Student: The target is a DUF3303 domain-containing protein: MIFMLTAWYPYPKTKEVVEKTVSASQLPDYIKKWQAFGTPDGNNGMKVYNLIMVEKDKTDEALIFISKLQSEFTVIDGYVWKIEPCMGVQDALKVLEID

The starting minibinder is: MKKKLTEEELGIAYNYVKQLYMENRKKMSKEKARKMLEEVDKLAEEGNSTLEEVIEAIEEIMN

Co-folded model of the target and the binder:
Amino acid sequence: MIFMLTAWYPYPKTKEVVEKTVSASQLPDYIKKWQAFGTPDGNNGMKVYNLIMVEKDKTDEALIFISKLQSEFTVIDGYVWKIEPCMGVQDALKVLEID
Amino acid sequence: MKKKLTEEELGIAYNYVKQLYMENRKKMSKEKARKMLEEVDKLAEEGNSTLEEVIEAIEEIMN
């Protein structure tokens, strides 16, 4: 399972966000990869894309864990987030009923 | 010529530490990541570094 987690926060909050990230507990073993890419987003502040790869049998656990973690980050004023499931090609073939 | 980093540029530098830390979490200690954050703070406060020079300093700590 692949999640795209997107977060936004004010530019001056960036250090605080990164310090909180570094201080957080280890991720569960079922989170196989987490790639974070940040960019300025004009008046919206800093925007971070997070591509998160999860063990296929742990989708529900990962969604709950990621969402709880992001809820903890919302103590930082102006931090907002969304999470999106991403389909691989095998998922798309099943949707289109192609063998 | 001395200049202060903008808030935008400073955000890029801090986020680069996050990117390196998250990508290398099994190899990079929390202490190394904190050292990188402290170096960004130091260079930003001194006001004599470009964003590129700050990125290079982070990479020197990485290695």

Where do they meet?

Tutor: The binder's first two helices lie against a target helix spanning Tyr11 to Ser23, the following loop and neighbouring strands. All structures and outcomes here come from computed predictions, not measurements.

Student: Binder Glu7, in the first helix, touches target Pro12. If we change Glu7 to Arg, does the binder hold on any differently?

Tutor: Yes, it is predicted to hold on better, and becomes the incumbent, the design that subsequent changes build on. Arg7 meets target Tyr11 instead, though that alone may not explain the gain.

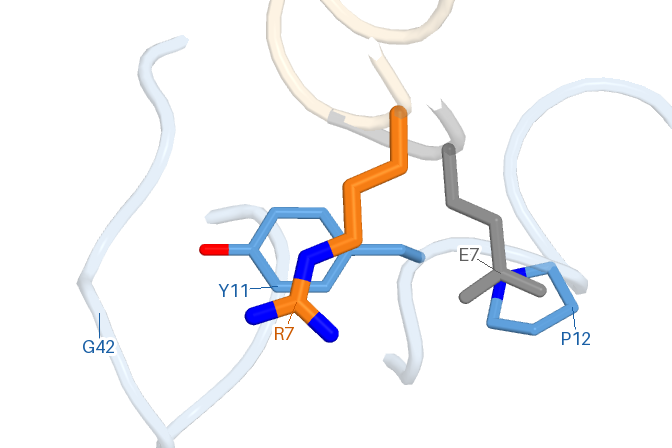
Glu7 to Arg near target Tyr11 and Pro12, with the old side chain gray, the new orange and target residues blue. The close-ups each come from a single predicted structure, whose polar contacts are dashed; the text goes by what most predictions agree on, which may be fewer bonds.

Student: Binder Lys18 touches target Val18, Thr21 and Ala36; binder Tyr21 touches target Val22. How does Lys18 to Tyr with Tyr21 to Gln alter the interaction?

Tutor: The predicted interaction is greatly diminished. Tyr18 hydrogen-bonds to target Trp34 and Asn50, and Gln21 to target Ser25, but binder Val17 and Met22 lose contacts, and binder Asp41 nears the like-charged target Glu19. Poorer packing and repulsion may outweigh the new bonds.

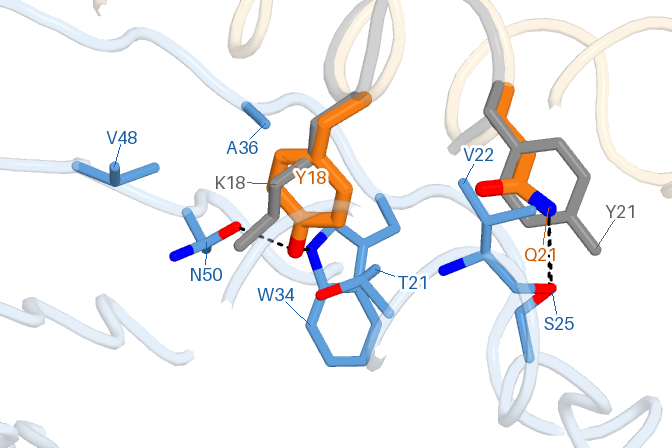
Lys18 to Tyr and Tyr21 to Gln near target Val22, Ser25, Trp34 and Asn50.

Student: Binder Gln19 rests against target Phe37. Is Gln19 to Phe a gain, a loss or neutral?

Tutor: A predicted loss. The ring also reaches target Ala36, Gly38 and Val48, but perhaps displaces its neighbours, since binder Asn15 and Lys18 lose contacts there.

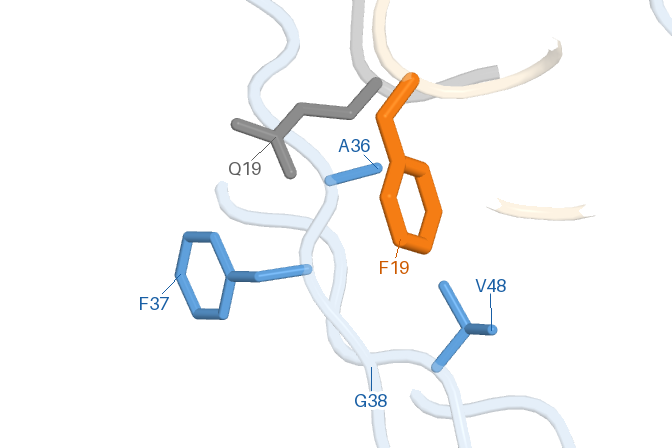
Gln19 to Phe near target Ala36, Phe37, Gly38 and Val48.

Student: Binder Arg25 touches target Leu27 and hydrogen-bonds to target Ile31's backbone. How would you rate Arg25 to Ala?

Tutor: Neutral, most likely, so the incumbent stays. Alanine loses both modelled contacts, suggesting they contribute little.

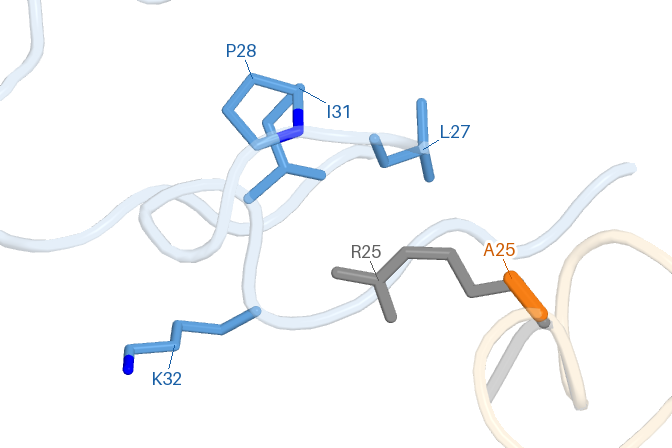
Arg25 to Ala near target Leu27 and Ile31.

Student: Binder Arg34, in the second helix, hydrogen-bonds to target Ser23. Does Arg34 to Asp, with Lys18 to Tyr again, compromise binding?

Tutor: No, predicted binding is intact, though no better. Asp34 loses that bond, while Tyr18 bonds as before and now retains target Val18. This casts suspicion on Gln21 for the earlier large loss, unless Asp34 is compensating.

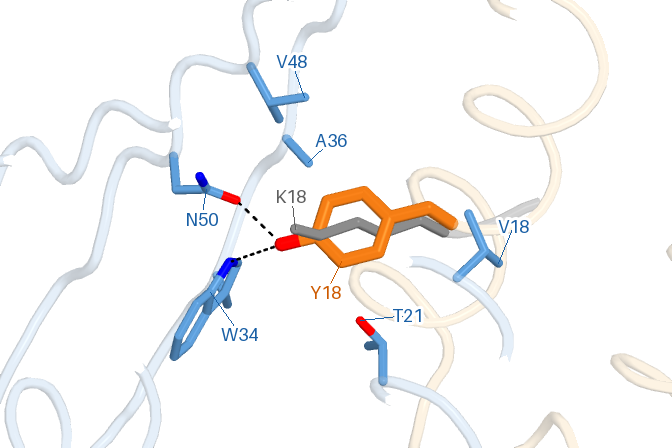
Lys18 to Tyr near target Val18, Trp34 and Asn50.

Student: Binder Leu37 touches target Val18 and Glu19, sharing the valine with binder Lys18. Does a candidate with Lys18 to His and Leu37 to Ile outperform the incumbent?

Tutor: Yes, it outperforms in the predictions, and both changes carry forward. His18 keeps target Val18 and Thr21, binder Met22 picks up target Ala36, and Ile37 adds target Lys15. The fit along the target helix may be closer, but neither change can take sole credit.

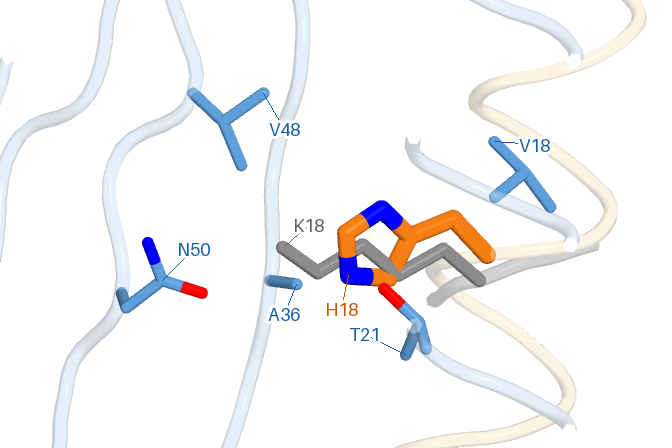
Lys18 to His near target Val18, Thr21 and Ala36.

Student: Binder Glu23 grazes target Trp34 and Gln35, while binder Arg25 still meets target Leu27 and Ile31. With Glu23 to Asn and Arg25 to Pro, is the hold any different?

Tutor: Not really; the computed hold is about the same. Asn23 touches target Gln35 and bonds to target Ala36's backbone, but Pro25 disengages and binder Arg7, Asn15 and His18 lose contacts. These effects may cancel.

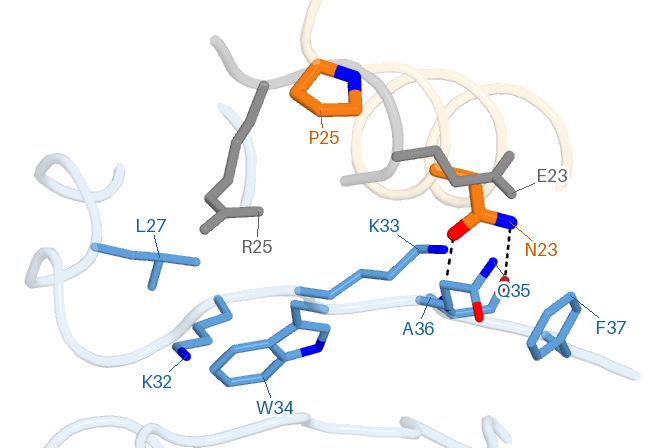
Glu23 to Asn and Arg25 to Pro near target Leu27, Gln35 and Ala36.

Student: Binder Asn15 hydrogen-bonds to target Tyr9 and touches target Gly38. What does Asn15 to Val do to the interaction?

Tutor: It leaves the predicted interaction essentially unaltered. Valine contacts target Gly38 and Met46, so either nonpolar packing replaces the bond or the bond matters little.

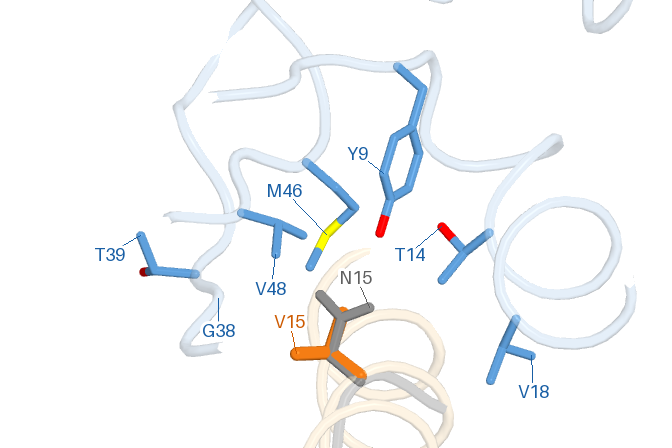
Asn15 to Val near target Tyr9, Gly38 and Met46.

Student: Binder His18 touches target Val18 and Thr21; binder Ile37 touches target Lys15, Val18 and Glu19. How would you label His18 to Leu with Ile37 to Leu?

Tutor: A computed loss. Leu18 adds target Ala36 and Val48, while Leu37 gives up target Lys15. Shape may matter more than added nonpolar contact, though either change could be responsible.

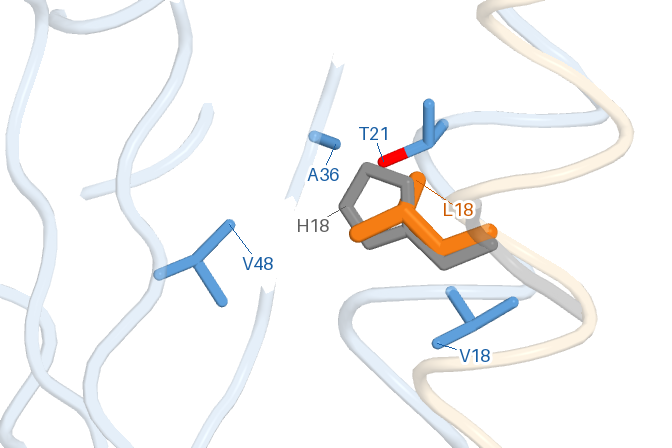
His18 to Leu near target Val18, Thr21, Ala36 and Val48.

Student: Binder Arg7 lies against target Tyr11. How does Arg7 to His rate?

Tutor: Harmful, most likely, to predicted binding. Histidine meets target Pro12 instead, as the original glutamate does, but the contacts offer no firm explanation.

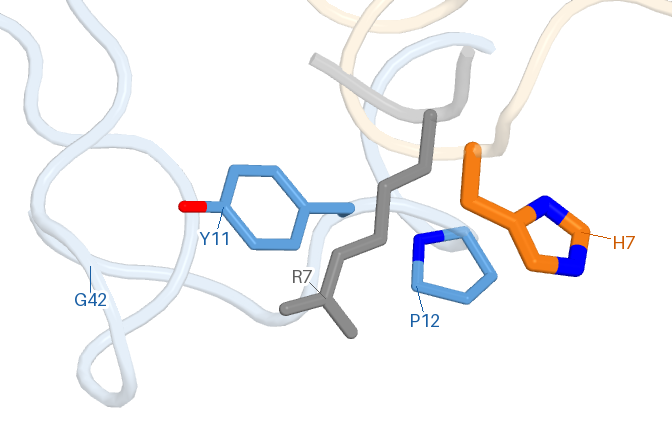
Arg7 to His near target Tyr11 and Pro12.

Student: Binder Gly11 only brushes target Thr14 and Met46. Does Gly11 to Ala compromise binding?

Tutor: Yes, modelled binding is compromised. Alanine contacts both, plus target Tyr11, but binder Glu8 leaves target Pro40 and binder Asn15 loses its hydrogen bond. Even a methyl group may wedge these surfaces apart.

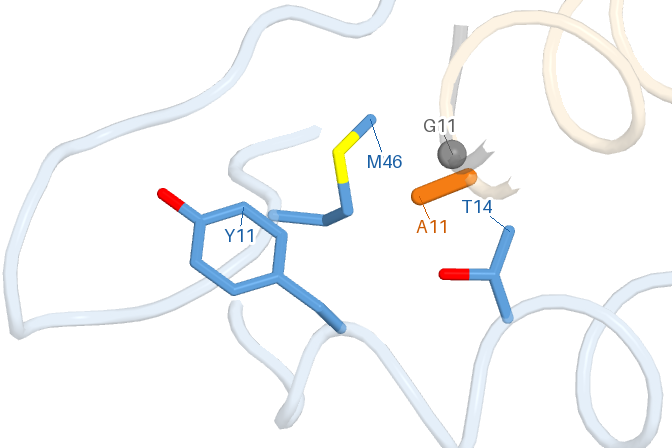
Gly11 to Ala near target Tyr11, Thr14 and Met46.

Student: Binder Arg7 still meets target Tyr11, and binder Asn15 target Tyr9 and Gly38. Does Arg7 to Asp with Asn15 to Ser outperform the incumbent?

Tutor: Yes, this candidate is predicted to outperform it, and takes its place. Asp7 touches target Pro12, Ser15 only skims the surface, and binder His18 gains target Ala36. Smaller side chains may let the helix settle, but their separate effects are unknown.

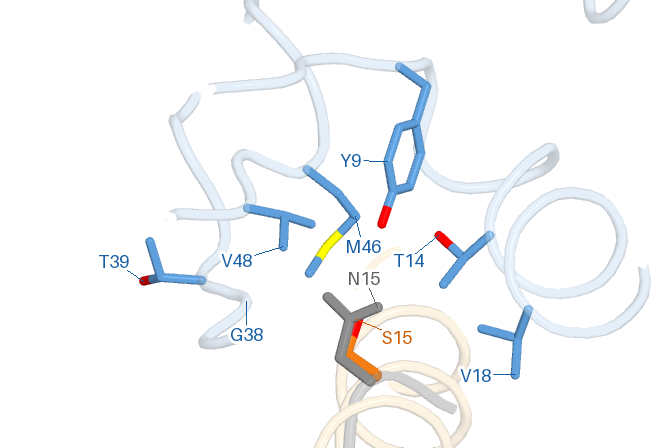
Asn15 to Ser near target Tyr9, Thr14, Gly38 and Met46.

Student: Binder Glu23 now grazes just target Trp34. Does Glu23 to Leu affect the binder's hold?

Tutor: Yes, its predicted hold weakens. Leucine hardly reaches target Gln35, and binder Gln19 leaves target Phe37. A nonpolar side chain probably finds little burial here.

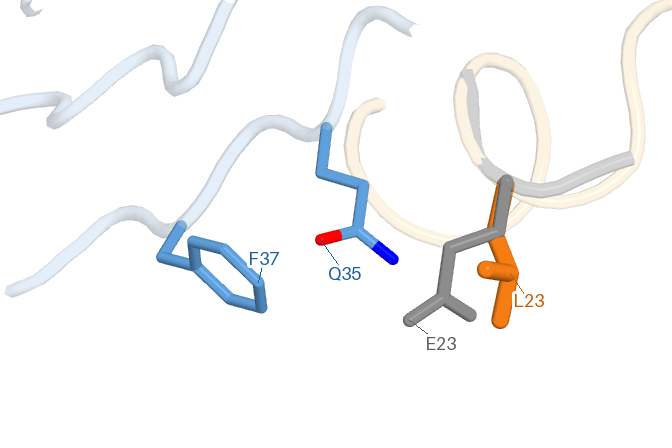
Glu23 to Leu near target Gln35 and Phe37.

Student: Binder Tyr21 covers target Thr21 and Val22. How does Tyr21 to Phe, with Glu23 to Asn beside target Trp34, alter the interaction?

Tutor: The modelled interaction is much the same. Phe21 keeps both contacts, suggesting the hydroxyl is dispensable. Asn23 bonds to target Ala36's backbone without evident benefit.

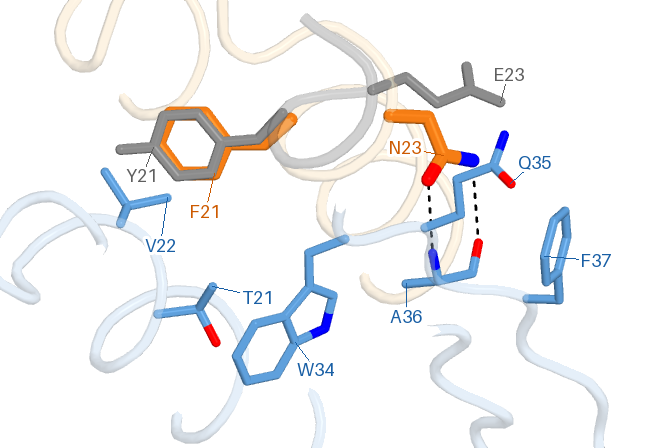
Tyr21 to Phe and Glu23 to Asn near target Thr21, Val22 and Ala36.

Student: And Glu23 to Asn alone, from that same glancing contact: gain, loss or neutral?

Tutor: Neutral, by prediction. The backbone bond recurs and binder Gln19 bonds to target Gly38, while binder His18 loses target Ala36. The new bonds may merely repay the cost of displacing water.

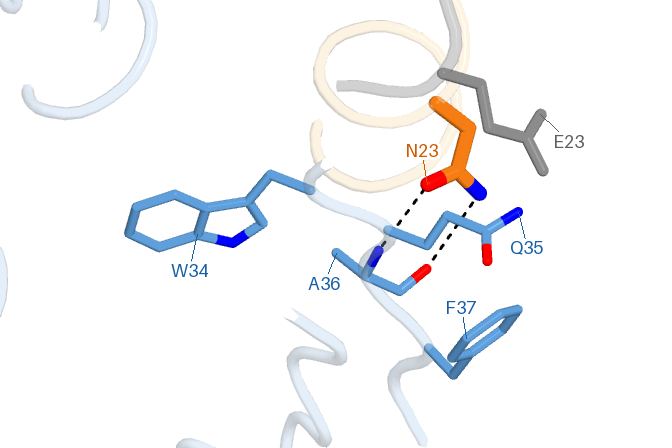
Glu23 to Asn near target Trp34 and Ala36.

Student: Binder Glu59, in the third helix, makes no lasting target contact. How would you rate Glu59 to Asp with Tyr21 to Phe, over target Thr21 and Val22?

Tutor: Neutral, most likely. In the model, Asp59 stays off the interface and Phe21 keeps both contacts, so the ring again seems sufficient.

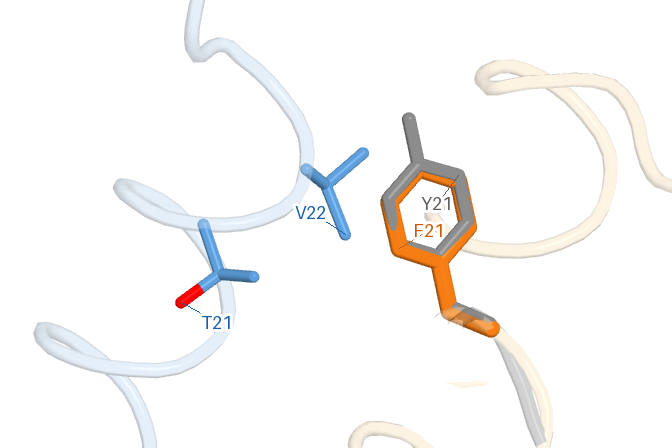
Tyr21 to Phe near target Thr21 and Val22.

Student: Binder Gly47 sits in a loop, off the interface. Does Gly47 to Gln, with Glu23 to Asn beside target Trp34, compromise binding?

Tutor: No, binding is expected to stay about level. Gln47 finds no target partner and Asn23 repeats its backbone bond, which probably explains the resemblance to Asn23 alone.

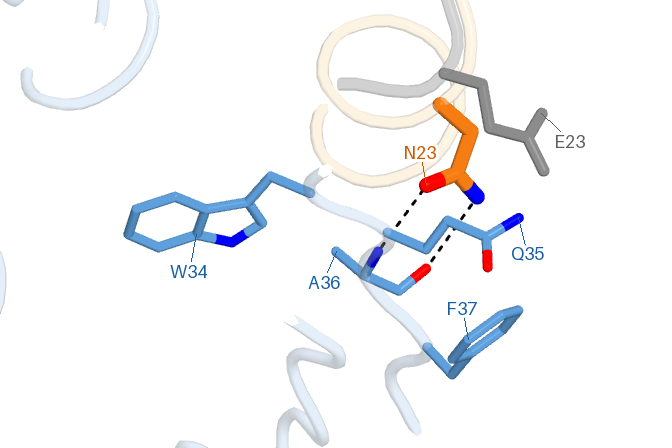
Glu23 to Asn near target Trp34, Gln35 and Ala36.

Student: Which design is best overall?

Tutor: The incumbent, carrying Glu7 to Asp, Asn15 to Ser, Lys18 to His and Leu37 to Ile, is predicted to be far better than the start, with a confidently modelled interface: MKKKLTDEELGIAYSYVHQLYMENRKKMSKEKARKMIEEVDKLAEEGNSTLEEVIEAIEEIMN

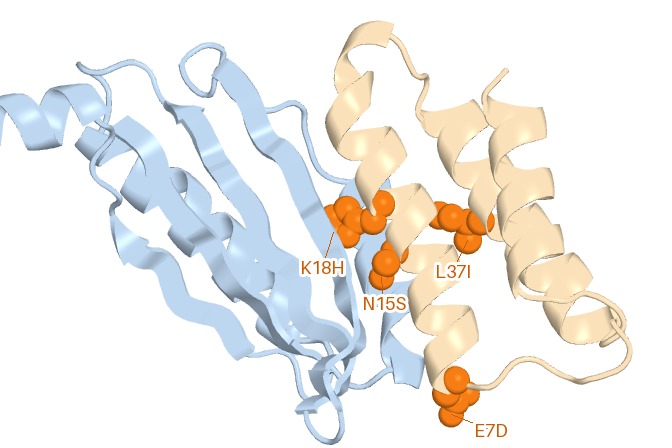
The final complex, with the target pale blue, the binder pale orange and side chains that differ from the start as orange spheres.

Student: What does this target want from a binder?

Tutor: The predictions favor close packing around target Val18, Thr21 and Val22, supplied by binder Val17, His18, Tyr21, Met22, Ala33 and Ile37. His18 and Ile37 are favored as a pair, and either tyrosine or phenylalanine suits binder position 21. Binder Lys30's bonds to the target backbone and Asp41's salt bridge to target Lys15 flank this patch, though no candidate changes those residues.

Earlier in the binder's first helix, the predictions favor glycine at 11 and short, polar Asp7 and Ser15 together. They disfavor histidine at 7, alanine at 11, phenylalanine at 19, leucine at 23 and probably glutamine at 21. Extra contacts offer little predicted benefit when they cost neighbouring residues their own.